# Mutating a minibinder against a Salinicoccus DUF2513 protein

The target is a DUF2513 domain-containing protein from Salinicoccus.

Target sequence: MHYSYDRNLEYKILYNVKHQLFPYPNTSMAEYDIRTVDFHMKLMEQKGLITLTPFDYDFYYSNIELTDAGETLLAEKAS

Starting minibinder sequence: SEQEELLRELAKRVIRKMDPDVEDPDKEIEEIIEKGEGEYEGMASFIKKKYGEKYAMHAAVLAFILYRLVKLQ

Computed backbone of the complex, before any changes:
Amino acid sequence: MHYSYDRNLEYKILYNVKHQLFPYPNTSMAEYDIRTVDFHMKLMEQKGLITLTPFDYDFYYSNIELTDAGETLLAEKAS
Amino acid sequence: SEQEELLRELAKRVIRKMDPDVEDPDKEIEEIIEKGEGEYEGMASFIKKKYGEKYAMHAAVLAFILYRLVKLQ
Repeated sequence: MHYSYDRNLEYKILYNVKHQLFPYPNTSMAEYDIRTVDFHMKLMEQKGLITLTPFDYDFYYSNIELTDAGETLLAEKAS
Repeated sequence: SEQEELLRELAKRVIRKMDPDVEDPDKEIEEIIEKGEGEYEGMASFIKKKYGEKYAMHAAVLAFILYRLVKLQ
């Protein structure tokens, strides 16, 4: 249990994925611990907001995409 | 810091994957940061040029790790 869920980080992840900010998702979120970012990404995949394509290294994903639910949530937060 | 040590260890794993015989991976890290001027694109380009196109994805991973390491400092 050592991570609290941060809605602002959730929004930043959705925004970065939508706008394909490189490198995914990590240059624009360097103020967050890399483990915290990864916890949110994995939970967001579990929630059906994004899909993650793993690569051979921790914390890095070769592809990240928004689902329809992720698009909807991003649009709601932007309003 | 704990995250800095984690990132440095991860970077060394990627370097050793690309070059299992590297003598001083910490020196390699410092060279990459210097040559790439601490910027993602510069570091990724340098790594890709040094290790070859077969490691293009590893170059992306390593540049990502080192970019975050630079931002901590």

Every structure and change in binding described here is computed, not measured.

## M57R, V61L and F64A

Here's the takeaway for M57R, V61L and F64A: predicted binding improves over the starting design. All three sit on binder helix 4. R57 rests against target F55 as methionine did, while L61 keeps target F55, Y57 and Y60 and adds Y24. Shrinking F64 to alanine trades target N26, I34 and Y60 for Y24 and T27. Removing that ring may let the helix settle differently, though no single mutation can be credited. This mutant becomes the current lead, on which the next is built.

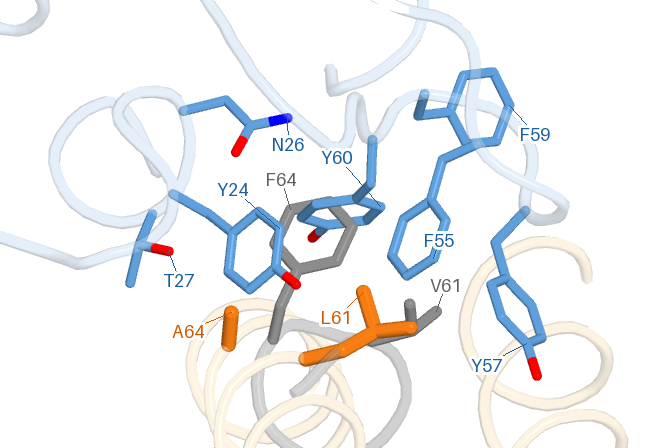
V61L and F64A near target Y24, T27, F55, Y57 and Y60, with old side chains gray, new ones orange and target residues blue. Only one of the repeated predictions is pictured each time, with dashes for its possible hydrogen bonds; a bond that most other predictions lack is treated as absent in the text.

## K71W

With the current lead as the baseline, K71W lowers predicted affinity. Near the end of helix 4, the lysine touches target A30. Tryptophan keeps that contact, hydrogen-bonds to the A30 backbone and reaches target E31. Elsewhere, however, binder L10 and I65 lose target Y60, and binder A60 loses target P23. A local gain seems to cost packing across the interface, and K71 stays.

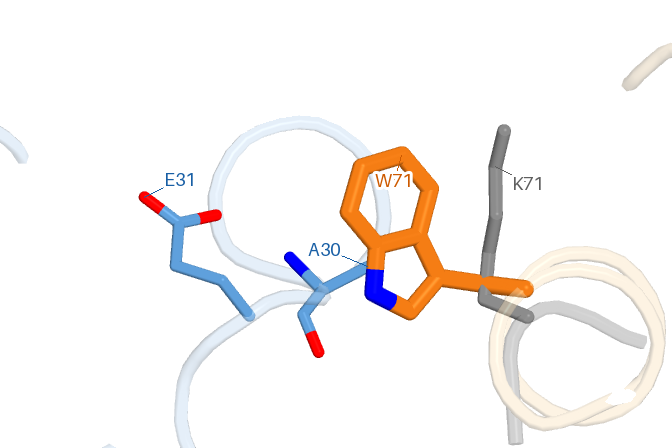
K71W beside target A30 and E31.

## L6V, R13Y and Y67I

Versus the current lead, the L6V, R13Y and Y67I mutant is predicted to bind far worse. In the lead, L6 touches target R35, Y67 touches target T27, and R13 lies against target Y57 while hydrogen-bonding to the backbone of target D56. The mutant cannot be placed reliably on the target, so there are no new contacts to explain the loss. It is discarded.

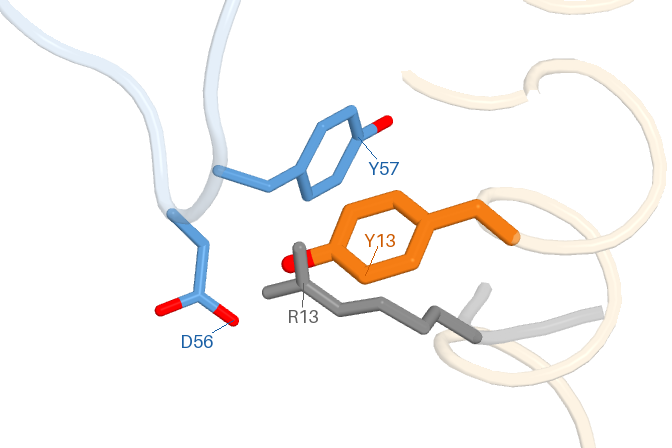
R13Y with target D56 and Y57.

## L10D, K17A and K71L

For L10D, K17A and K71L, the takeaway is that modelled binding deteriorates sharply. Beforehand, L10 on helix 1 sits against target Y57 and Y60, K17 grazes target Y57, and K71 meets target A30. No trustworthy bound arrangement emerges afterwards. Burying a charged aspartate against aromatic rings is a plausible cause, although the other mutations may contribute. The lead stands.

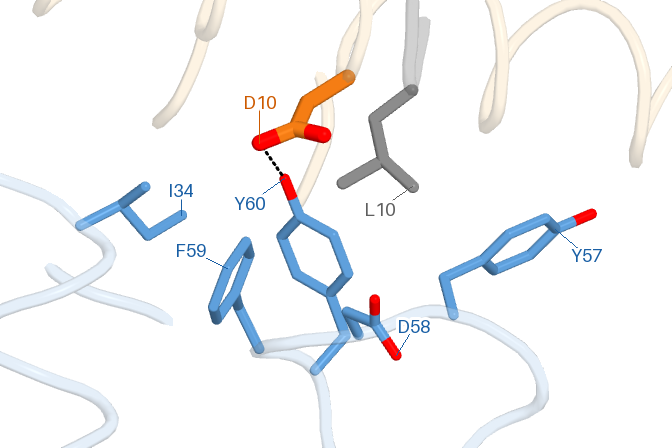
L10D among target I34, Y57, F59 and Y60.

## Q3E

Taking the current lead as the baseline, Q3E raises computed affinity. Early in helix 1, glutamate preserves glutamine's contacts with target D33 and I34, including the hydrogen bond to the I34 backbone. It also brings a negative charge near D33, which would normally be unfavorable. Binder R68 exchanges target A30 for T27, and binder H58 loses its hydrogen bond to target Y57. These contacts do not readily explain the gain. Q3E is carried forward.

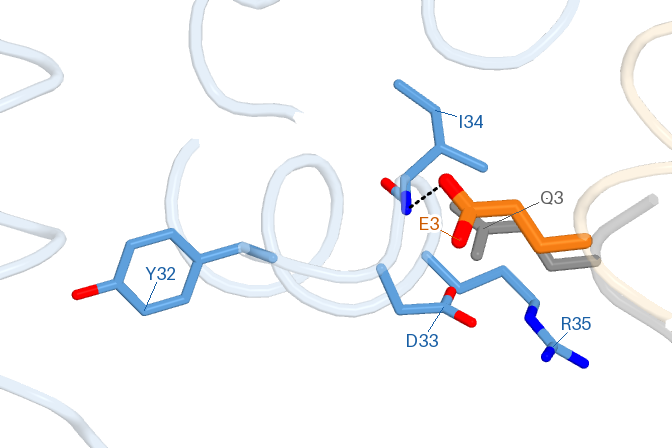
Q3E alongside target Y32, D33, I34 and R35.

## R13K, D21N and I65T

Against the current lead, the R13K, D21N and I65T mutant is expected to bind much worse. K13 still touches target Y57 but lacks arginine's hydrogen bond to the target D56 backbone. Binder position 21, in a loop, has no stable contact either way. T65 hydrogen-bonds to target Y60, where isoleucine simply packed. Binder Y40 and A64 also lose contacts. Losing arginine's branched hydrogen-bonding tip may matter, but that effect is not isolated. None of the three is kept.

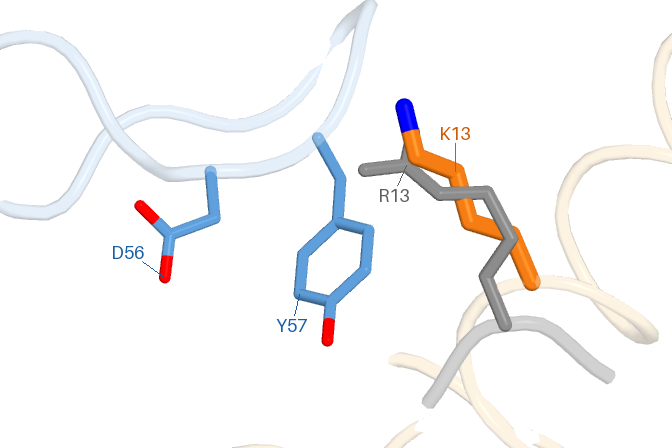
R13K next to target D56 and Y57.

## V14W, H58K and K71I

The takeaway for V14W, H58K and K71I is a steep fall in predicted binding. V14 sits against target Y57, whereas tryptophan meets target F55 instead. K58 loses histidine's faint contact with Y57, and I71 only brushes target T27 and A30. Binder R13 also loses its bond to the target D56 backbone. The bulky tryptophan may disturb the fit around Y57. The lead is unchanged.

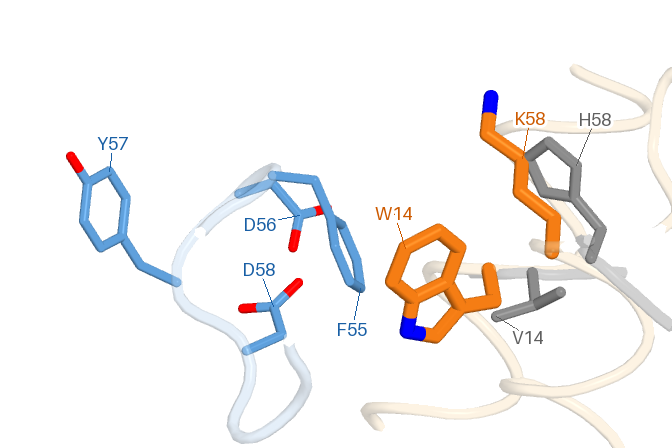
V14W and H58K by target F55, D56, Y57 and D58.

## E2D, L61V and I65T

Relative to the current lead, E2D, L61V and I65T raise modelled affinity. The shorter D2 keeps the salt bridge to target R35. V61, the original residue, retains target F55, Y57 and Y60 and touches F22 in place of Y24. T65 replaces nonpolar packing on target Y60 with side-chain and backbone hydrogen bonds. Binder R57 gains target F22 and a bond to the S62 backbone, while binder E3 and L7 release target I34.

All three mutations enter the lead. I65T has now appeared in both a losing and a winning mutant, a reminder that a combined result cannot be assigned to each part.

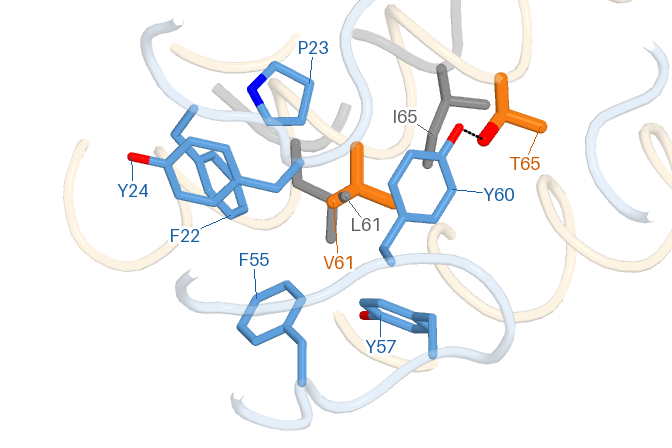
L61V and I65T with target F22, Y24, F55, Y57 and Y60.

## L6F

Versus the current lead, L6F is predicted to bind far worse. Leucine on helix 1 lies against target R35 and F59, and phenylalanine keeps both while adding I34. Further along the helix, though, binder L10 loses target Y57 and Y60, and binder R13 no longer rests on Y57. The larger ring may wedge the helix away from these tyrosines. L6 stays.

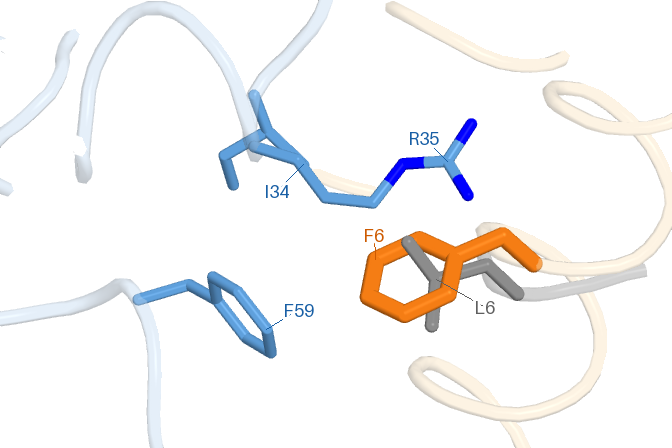
L6F amid target I34, R35 and F59.

## D2E, R13K and T65I

Here's the takeaway for D2E, R13K and T65I: computed binding deteriorates greatly. E2 maintains the salt bridge to target R35. K13 keeps target Y57 but loses arginine's salt bridge to target D58, and I65 gives up the hydrogen bonds to target Y60 for packing alone. Both mutants containing R13K lose a polar contact there and fare badly, which suggests a preference for arginine without proving it. The lead is retained.

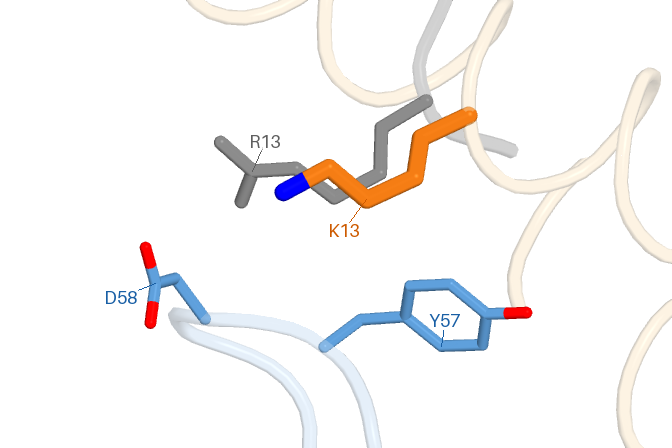
R13K beside target Y57 and D58.

## Y40F

With the current lead as the baseline, Y40F lowers expected affinity. This helix 3 mutation removes only a hydroxyl, and either ring touches target T27. Binder V61, however, loses target F22. The hydroxyl may help position the binder, but the contacts do not show how. Y40 is kept.

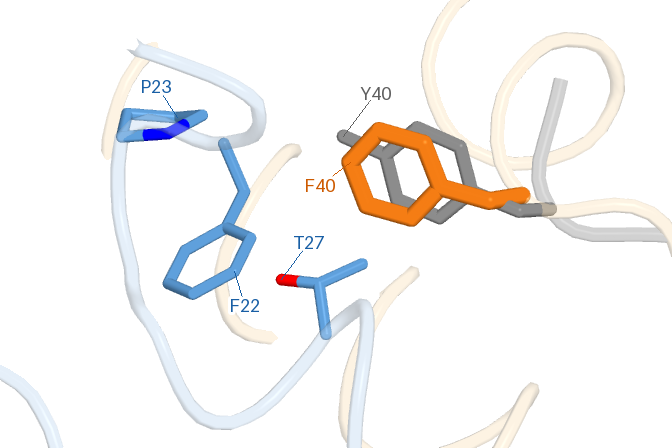
Y40F near target F22, P23 and T27.

## L10D, A60Q and R68Q

Compared with the current lead, the L10D, A60Q and R68Q mutant binds far worse in the prediction. In the lead, L10 meets target Y57 and Y60, and A60 meets target F22. R68 hydrogen-bonds to the backbones of target M29 and Y32 while lying across A30 and I34. The mutant's placement is too uncertain to interpret. This is also true of the earlier L10D mutant, making aspartate a suspect. All three are dropped.

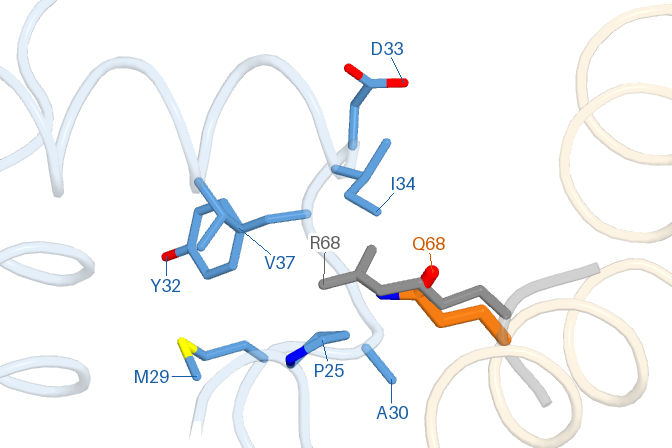
R68Q with target M29, A30, Y32 and I34.

## E3R, Y67S and R68I

For E3R, Y67S and R68I, the upshot is much weaker predicted binding. R3 removes the like-charge pairing with target D33 and bonds to the backbones of target A30 and Y32. But S67 only skims target T27, where tyrosine covered T27 and A30. I68 touches target P25, N26 and A30 without arginine's hydrogen bonds. The helix 4 losses may outweigh any benefit at position 3, and the mutant is set aside.

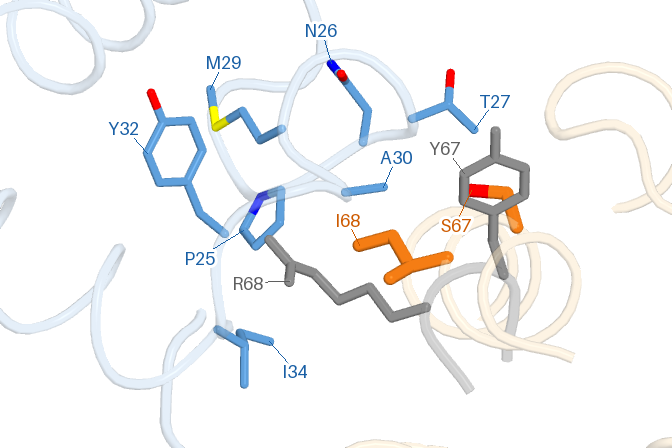
R68I and Y67S around target P25, N26, T27, A30 and Y32.

## R57K, H58F and R68L

Starting from the current lead, R57K, H58F and R68L sharply lower modelled affinity. K57 touches target F55, abandoning arginine's contacts with F22 and S62. F58 lies against target F55 and Y57 but cannot make histidine's hydrogen bond to Y57. L68 keeps only target A30. Each mutation removes hydrogen bonding, and nonpolar contact apparently does not compensate. None is carried forward.

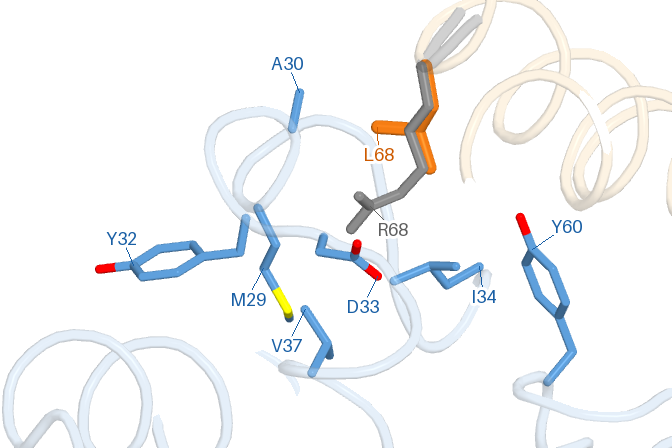
R68L near target M29, A30, Y32 and I34.

## D2P, L10F and K17R

Versus the current lead, the D2P, L10F and K17R mutant is computed to bind much worse. P2 loses the salt bridge to target R35, while R17 preserves lysine's bridge to target D56. F10 adds target D58 and F59 to leucine's contacts, yet binder R13 and V61 both slip off target Y57. The missing charge, crowding by the ring, or both could be responsible. The lead holds.

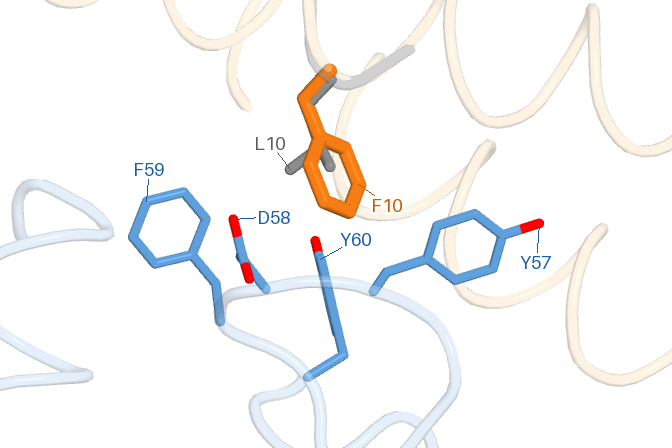
L10F against target Y57, D58, F59 and Y60.

## D2K, L10W and V14W

The takeaway for D2K, L10W and V14W is that predicted binding deteriorates severely. D2K reverses the charge that paired with target R35, and two tryptophans replace smaller side chains that touched target Y57. Repulsion and crowding are reasonable guesses, but there is no dependable model of the complex to check them against. The mutant is discarded.

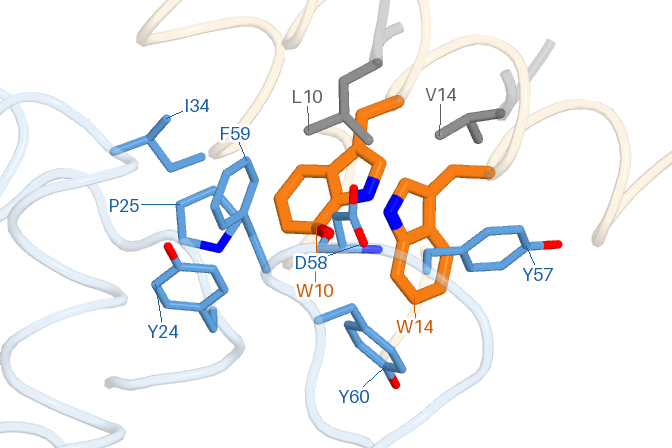
L10W and V14W among target Y24, I34, Y57, F59 and Y60.

## D2E, R57M and R68Q

With the current lead as the baseline, D2E, R57M and R68Q lower predicted affinity. E2 still pairs with target R35. M57 touches target F22, F55 and S62 but lacks arginine's bond to the S62 backbone. Q68 keeps the bond to the target Y32 backbone while losing M29, A30 and I34. Binder V61 also loses target F22 and Y57. Both replacements for arginine seem to do only part of its job, and the lead stays.

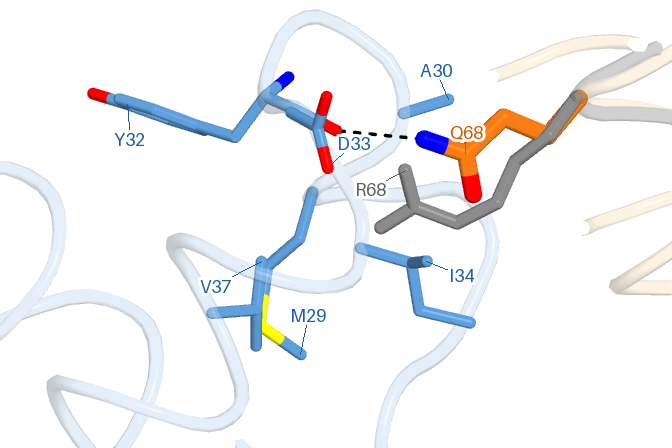
R68Q alongside target M29, A30, Y32, D33 and I34.

## The final design

The best design is the lead formed by E2D, L61V and I65T. It differs from the start by E2D, Q3E, M57R, F64A and I65T, with position 61 back at valine. It is predicted to bind far better than the start, and its interface is modelled with confidence.

Final sequence: SDEEELLRELAKRVIRKMDPDVEDPDKEIEEIIEKGEGEYEGMASFIKKKYGEKYARHAAVLAATLYRLVKLQ

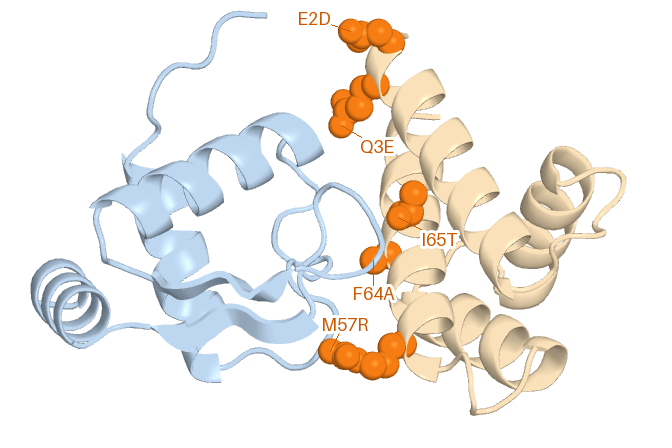
The whole final complex, with the target pale blue, the binder pale orange and side chains that differ from the start as orange spheres.

## What this target wants from a binder

The predictions favor compact nonpolar side chains on helices 1 and 4 against the target's aromatic loop residues F22, F55, Y57, F59 and Y60. Binder L6, L10, V14, A60, V61 and A64 supply them.

Around that core, they favor specific polar partners: an acid at binder position 2 for target R35, R13 for target D58 and K17 for target D56. Binder H58 and T65 hydrogen-bond to target Y57 and Y60, respectively. Binder R57 reaches the target backbone at S62, and R68 does so at M29 and Y32, while binder Y40 and Y67 cover target T27. Many of these preferences rest on combined mutations and remain tentative.

The predictions argue against bulky rings at binder positions 6, 10, 14 and 71, aspartate at 10, removing the Y40 hydroxyl, and replacing the interface arginines. Extra contacts at one position tend not to pay when packing on target Y57 and Y60 is lost elsewhere.